Student: The site has a distinctive proline, set in a helix beside a methionine. The target is an amine oxidase domain-containing protein from Chloroflexota, and the binder is a nanobody.

Target: MTDRIREQGGEVHLSASVESITVEDGRVQGMNVRPADSSVERKIFDAVIATTPSHIFPRLVPPLTKDYAERLASVEYMAAVLIVLVLDRPLSHVYWLNVADRSIPFVGVIEHTNLIGPEHYGGKHIVYLSNYLTTDHPMYRMEQQELLDEYLPHLRKINSDFDPSWVETSYHHRVDGAQPVIGINYSQHIPSHRTPFEGVYLANTTQIYPEDRGTNYSVRMGRAVARLVMNDLE

Starting nanobody: EVQLVESGGGLVQPGRSLTLSCAASGFTGEFYMMGWYRQAPGKQRELVAAILRKTLFYADSVKGRFTISRDNAKNSIYLQMNSLRPEDTALYYCAAERGPESHEMYWGQGTQVTVSS

Predicted structure:
């Protein structure tokens, strides 16, 4: 990788700390960089792509807008609450349903047995009910039965014939913010690659769906961000 | 515009009781959730008690000592705090949520509770 970058006329600097990204009038000017010899040097760039974690990035730039800073912090602190239902019959015909109805407390319905048939589960139908919450929300802290009492009535909005007697058993899991529930549509909550500062971009793993966090998706994100920057500079 | 106003804080001796009140205005419907949070100096804010629809929640540290209640006619919630301990000392915030989305939380300014000899 390093040799290919240099062959293409690029530079790789090791042991060089970026202390700040410089911005004037909302527009990037460059970076302040500390090389290994510890003297800070100002470097001028037309664009900067930060690949730092979302909790580090705010330290590198001037104060972010409240909306963008909240989106960064929200992704880092949000946790998943998962209810797994074992049903004696199917709930739906779809594998993955993102819930848009604001009156419903959960955000995702994943009927796993519409992808991997119920014959692999003794003829039972497996449904995941997912929610994404801050850890200080009462629903994150509720016990399993309390969550079921809150969630189950809303399943009639998905299947009008639903009855709690369909539930043979259930399970309850909490997943910390580093491991969000697979299949939650993060697109509405994921901070954009364009930051509030013109010419400053953010590209890290918090901007990829959790299920898509792999080498192939990181490369695709890097290419997409590179295209975005090139278009903005043109 | 939704406004939450807390009252009832103060200085009390350990083992005594206080009742906190929170009055909501600027909204005529039923809140999805109303509750109490607290923050001690140098600590993160924590949930103390909440009413979510008809479900009551209490933090483990206050179960059996604190009771949350709601008066829909006054659009208010209360926190009865019994057997107060020094570790209950904090700024107590009322919070409310109009719908199940946690991003639409409304907060009061807080009322101080100090438990000290």
């Amino acid at each position: 990788m390093t040799d290919r970058i240099r062959e293409q006329g690029g530079e790789v600097h090791l042991s060089a700390s970026v202390e700040s990204i410089t911005v004037e009038d909302g527009r990037v000017q460059g970076m302040n960089v500390r090389p290994a010899d510890s003297s800070v040097e100002r470097k001028i760039f037309d664009a900067v792509i930060a690949t730092t974690p979302s909790h580090i990035f705010p330290r590198l730039v001037p104060p972010l807008t409240k909306d963008y800073a909240e989106r960064l912090a929200s992704v880092e602190y949000m946790a998943a609450v998962l209810i797994v239902l074992v049903l004696d019959r199917p709930l739906s015909h779809v594998y993955w349903l993102n819930v848009a109805d604001r009156s419903i407390p959960f955000v995702g319905v994943i009927e796993h047995t519409n992808l991997i048939g119920p014959e692999h589960y003794g003829g039972k139908h497996i449904v995941y009910l997912s929610n994404y919450l801050t850890t200080d929300h009462p629903m994150y802290r509720m016990e399993q039965q309390e969550l079921l009492d809150e969630y189950l009535p809303h399943l009639r909005k998905i299947n009008s014939d639903f009855d709690p007697s369909w539930v043979e058993t259930s399970y309850h899991h909490r997943v910390d913010g580093a491991q969000p529930v697979i299949g939650i549509n993060y697109s509405q909550h994921i901070p954009s690659h364009r930051t509030p500062f013109e010419g400053v971009y953010l590209a890290n793993t918090t901007q990829i769906y959790p299920e898509d966090r792999g080498t192939n998706y990181s490369v695709r994100m890097g290419r997409a961000v590179a295209r975005l920057v090139m278009n903005d500079l043109e | 515009e939704v406004q939450l106003v807390e009252s009832g804080g103060g200085l009390v001796q350990p083992g005594r009781s206080l009742t906190l009140s929170c009055a909501a205005s600027g909204f005529t419907g039923e809140f999805y959730m109303m509750g109490w949070y607290r923050q001690a100096p140098g600590k993160q804010r924590e949930l103390v008690a909440a009413i979510l629809r008809k479900t009551l929640f209490y933090a483990d540290s206050v179960k059996g000592r604190f009771t949350i209640s709601r008066d829909n006619a006054k659009n208010s919630i209360y926190l009865q705090m019994n057997s107060l301990r020094p570790e209950d000392t904090a700024l107590y915030y009322c919070a409310a949520e109009r719908g199940p989305e946690s991003h639409e939380m409304y907060w009061g300014q807080g009322t101080q509770v100090t438990v000290s000899s």

How are the candidates judged?

Tutor: Each is compared with the working design, the best so far. All structures and outcomes come from computation, not from experiment. Numbering runs sequentially along each chain, without an antibody scheme.

Student: What does His103Leu do in the binder's CDR3?

Tutor: The starting design has no reliable pose, so the histidine's partners are unknown. The change is predicted to impair binding. This candidate cannot be placed reliably either, leaving no contacts to explain the result.

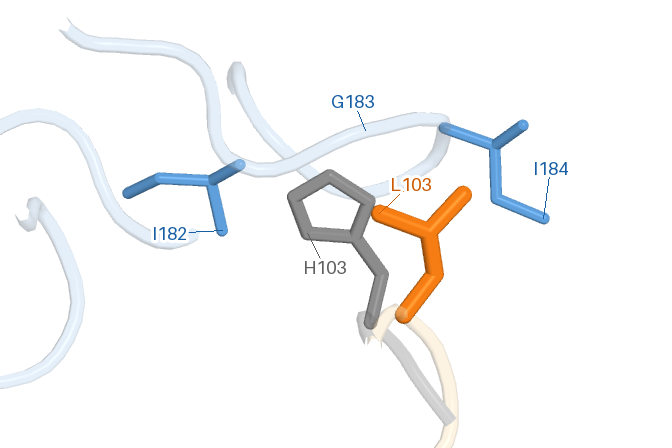
His103Leu is overlaid near target Ile182, Gly183 and Ile184, with the old side chain gray, the new one orange and target residues blue. Dashes in these pictures mark polar contacts in a single prediction; the description keeps to bonds found in a majority of the models.

Student: And Tyr32Asp, in CDR1?

Tutor: The tyrosine's contacts are equally unknown, and predicted binding is reduced. An aromatic ring gives way to a small acid, but the pose remains too uncertain to say why that matters. We keep the starting design.

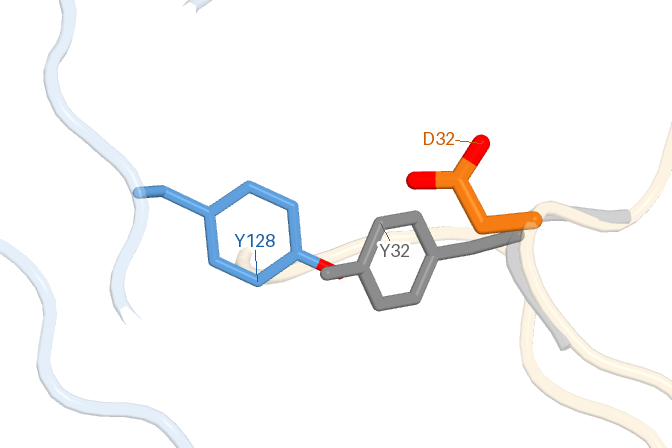
Tyr32Asp is shown in an overlay with target Tyr128.

Student: What about Leu52Val, in CDR2?

Tutor: Again, the old residue has no dependable contacts. This change is predicted to improve binding and enters the working design. The nanobody now takes a credible pose, with Val52 against target Pro138, Met139 and Met142. The shorter side chain probably fits this hydrophobic helical patch more easily.

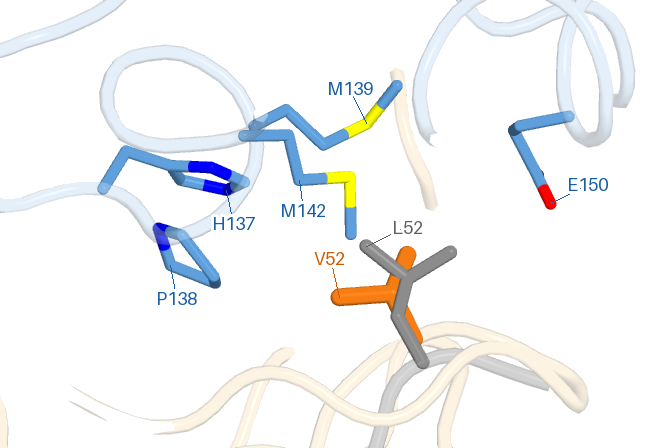
Leu52Val is shown with target His137, Pro138, Met139, Met142 and Glu150.

Student: How does Glu101Asp fare in CDR3?

Tutor: The glutamate lies against target Arg102 and forms a salt bridge with it. Predicted binding is essentially unchanged. Aspartate preserves both interactions, suggesting that either acid can reach. The working design keeps glutamate.

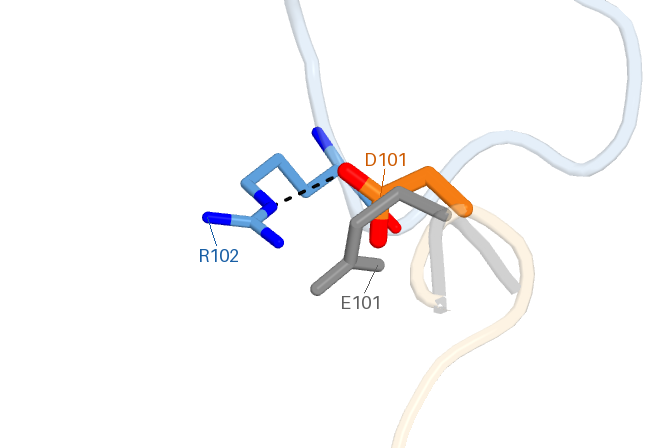
Glu101Asp appears beside target Arg102.

Student: And next door, Pro100Ala?

Tutor: The proline rests along the target loop from Arg102 to Pro105. With alanine, predicted binding stays about level, so proline remains. Alanine touches only target Pro105, binder Tyr32 loses contact with target Met139, and binder Arg98 comes near the like-charged target Arg102. The contacts do not explain why this costs so little.

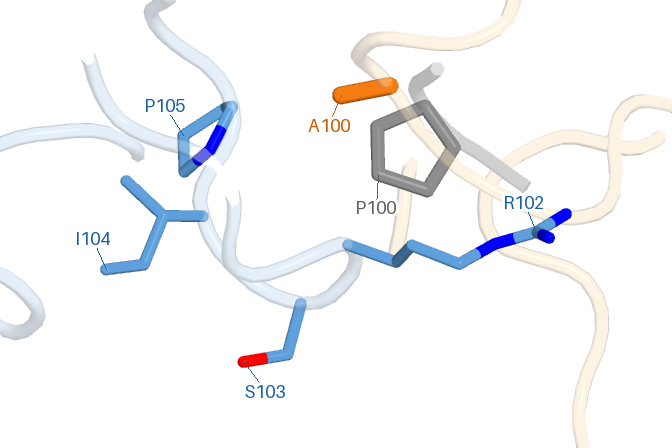
Pro100Ala is shown with target Arg102, Ser103, Ile104 and Pro105.

Student: What happens with Phe57Asp, in CDR2?

Tutor: The ring sits against target Pro138, Arg141 and Met142. Predicted binding is greatly reduced, and no convincing pose remains. Although aspartate might seem a partner for that arginine, the position probably needs nonpolar contact more than a charge.

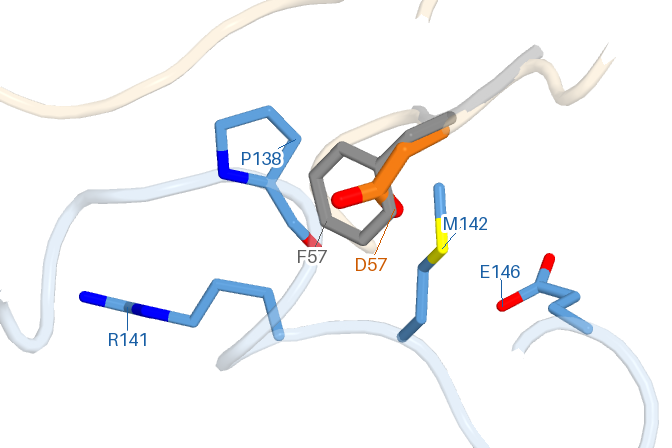
Phe57Asp is overlaid near target Pro138, Arg141, Met142 and Glu146.

Student: And Val52Lys?

Tutor: The valine nestles among target Pro138, Met139 and Met142. Lysine is predicted to impair binding severely, and the binder's placement becomes uncertain. A long, charged side chain would likely crowd this patch and shed water without finding a compensating partner.

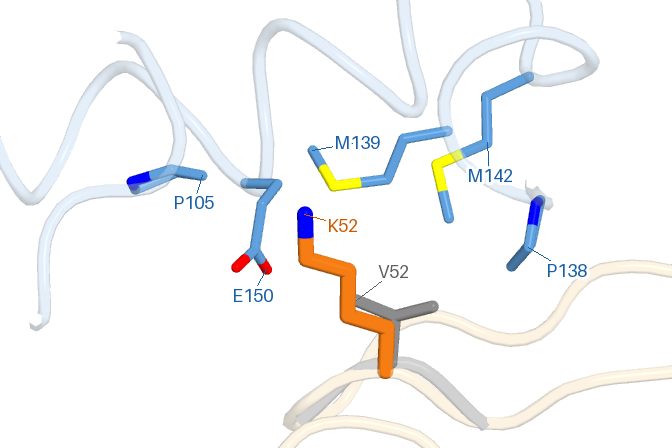
Val52Lys is overlaid near target Pro105, Pro138, Met139, Met142 and Glu150.

Student: What does Phe57Val do?

Tutor: It replaces the same ring that contacts target Pro138, Arg141 and Met142. Predicted binding is improved, and Val57 joins Val52 in the working design. Valine keeps the Pro138 and Arg141 contacts but not Met142, while binder Arg53 loses a hydrogen bond to the backbone of target Ser103. A compact nonpolar group may sit more comfortably here, though the contacts alone do not account for the gain.

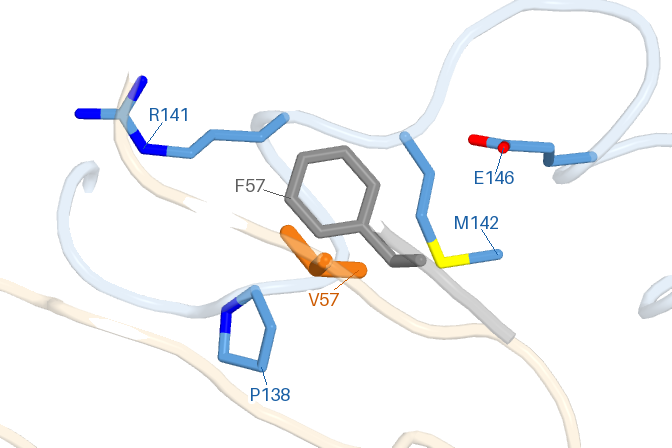
Phe57Val is shown with target Pro138, Arg141, Met142 and Glu146.

Student: Further along CDR2, what about Ala59Leu?

Tutor: The alanine only grazes target Arg141. The change makes no appreciable difference to predicted binding. Leucine also just brushes that arginine, so the position probably lies at the rim, where extra bulk adds little. Alanine stays.

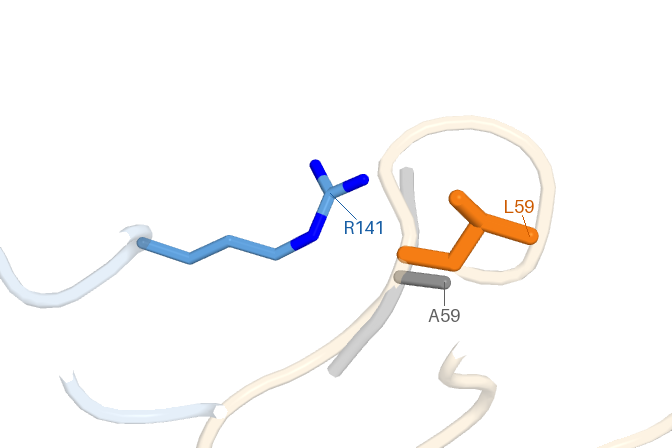
Ala59Leu appears beside target Arg141.

Student: How about Glu101Arg?

Tutor: In the working design, the glutamate leans on target Arg102. Reversing the charge is predicted to improve binding, and the change is carried forward. The new arginine donates hydrogen bonds to the backbone of target Val99, Asp101 and Ile104, and lies against Arg102, Pro105 and Val107. Binder Pro100 gives up its contact with target Ile104. Arginine's reach and several donors suit a loop with available carbonyls, which plausibly outweighs the nearby positive charge.

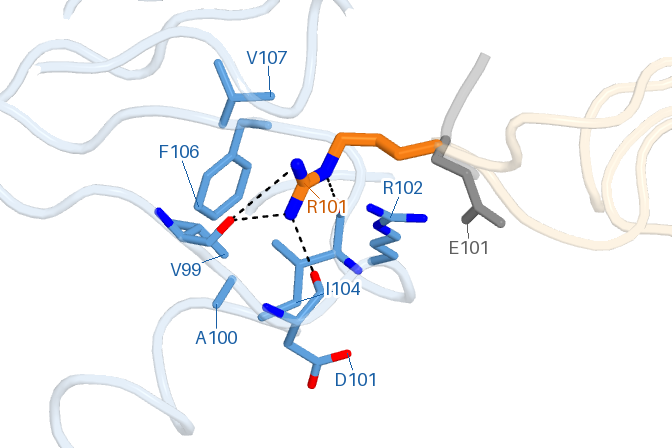
Glu101Arg is shown with target Val99, Asp101, Arg102, Ile104 and Val107.

Student: With that in place, what does Pro100Trp do?

Tutor: The proline now touches target Ser103 and Pro105. With tryptophan, predicted binding is reduced. It contacts both, adds target Ile104 and Met139, and hydrogen-bonds to the Ser103 backbone. Binder Arg101 also gains a hydrogen bond to the backbone of target Phe106. However, binder Tyr32 loses its contacts with target Met139 and Glu150, including a hydrogen bond to the latter. Displacing the tyrosine may cost more than the additions repay.

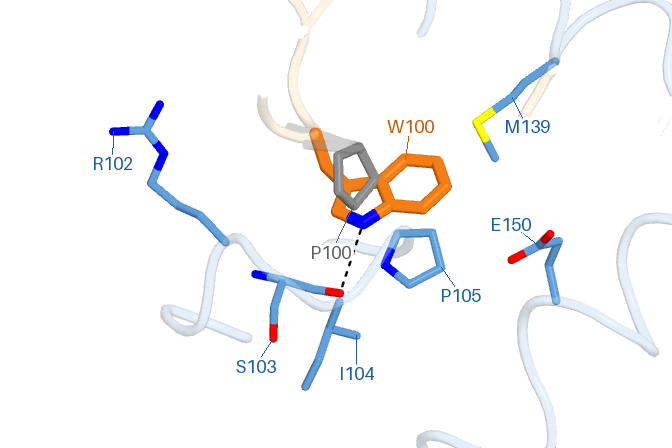
Pro100Trp is shown with target Ser103, Ile104, Pro105, Met139 and Glu150.

Student: And Glu97Leu, also in CDR3?

Tutor: The glutamate forms a hydrogen bond with target His137. Replacing it is predicted to impair binding. Leucine hardly reaches the histidine and cannot make that bond, which is the likely cause. Binder Arg101 also gains the bond to the target Phe106 backbone, but its charge comes close to that of target Arg102.

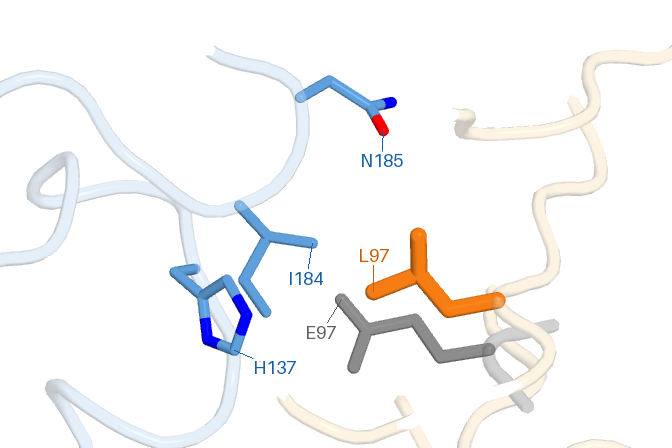
Glu97Leu is shown with target His137, Ile184 and Asn185.

Student: What about Pro100Leu?

Tutor: Again we start from proline against target Ser103 and Pro105. Predicted binding falls sharply. Leucine contacts target Pro105 and Met139, and the pose shifts. As with tryptophan, binder Arg101 gains the bond to target Phe106, while binder Tyr32 loses target Met139 and Glu150. Both larger residues seem to intrude on the tyrosine's space. Size alone cannot explain why leucine fares worse, but the shift may contribute.

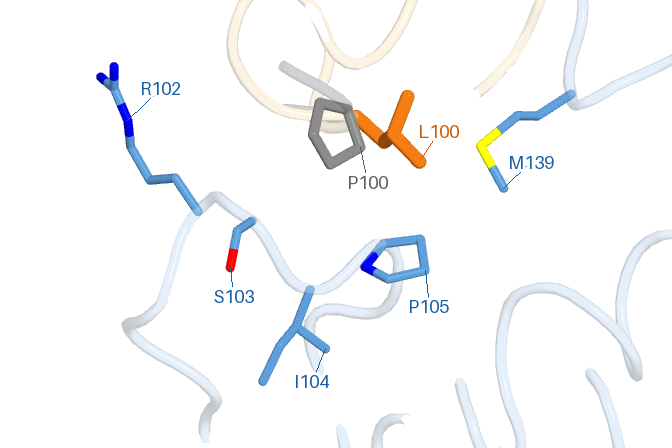
Pro100Leu is shown with target Arg102, Ser103, Ile104, Pro105 and Met139.

Student: And Thr55Leu, in CDR2?

Tutor: The threonine touches target Met142 and Glu146. Predicted binding is reduced for this candidate. Leucine keeps both neighbors, and the backbone of binder Arg101 gains a hydrogen bond to target Arg102, so the contacts offer no clear cause. A small polar residue may simply suit the spot beside an acid better.

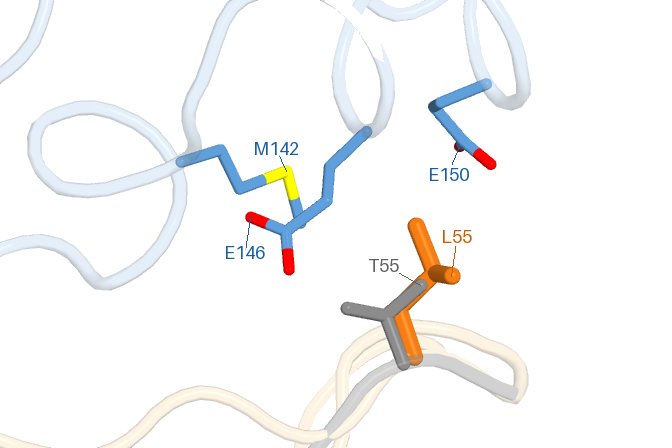
Thr55Leu is shown with target Met142, Glu146 and Glu150.

Student: Which design comes out best overall?

Tutor: The one carrying Leu52Val, Phe57Val and Glu101Arg. Its predicted binding is far better than the start's, and its interface is modelled with moderate confidence.

Final nanobody: EVQLVESGGGLVQPGRSLTLSCAASGFTGEFYMMGWYRQAPGKQRELVAAIVRKTLVYADSVKGRFTISRDNAKNSIYLQMNSLRPEDTALYYCAAERGPRSHEMYWGQGTQVTVSS

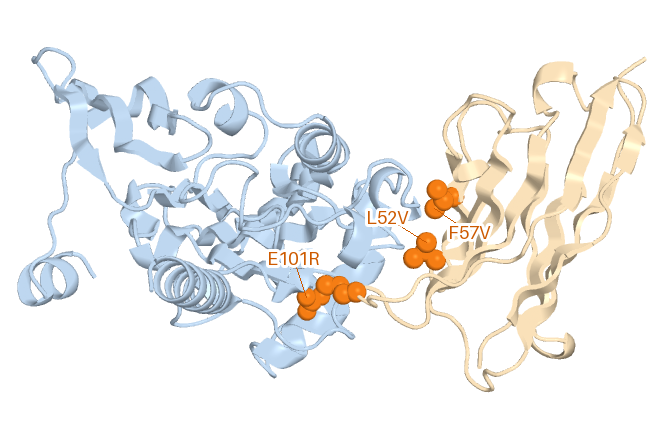
The whole final complex shows the target in pale blue and the binder in pale orange, with side chains that differ from the start as orange spheres.

Student: So what does this target want from a binder?

Tutor: The predictions favor compact hydrophobic residues at binder positions 52 and 57, against the helix bearing target Pro138, and arginine at binder position 101 to bond with the target loop's backbone. They also favor keeping binder Tyr32 beside target Glu150, binder Glu97 bonded to target His137, and small residues at binder positions 55 and 100, namely threonine and proline.

In the model, binder Met33, Leu47 and Ala50 also surround target Pro138, while binder Tyr37, Arg53 and His103 make polar contacts with target Asp136, Glu150 and Glu211, respectively. Of these, only His103 is varied, and histidine is preferred to leucine.

On the binder, the predictions argue against charges at 52 or 57, leucine replacing the polar residues at 55 or 97, and bulk at 100 that disturbs Tyr32.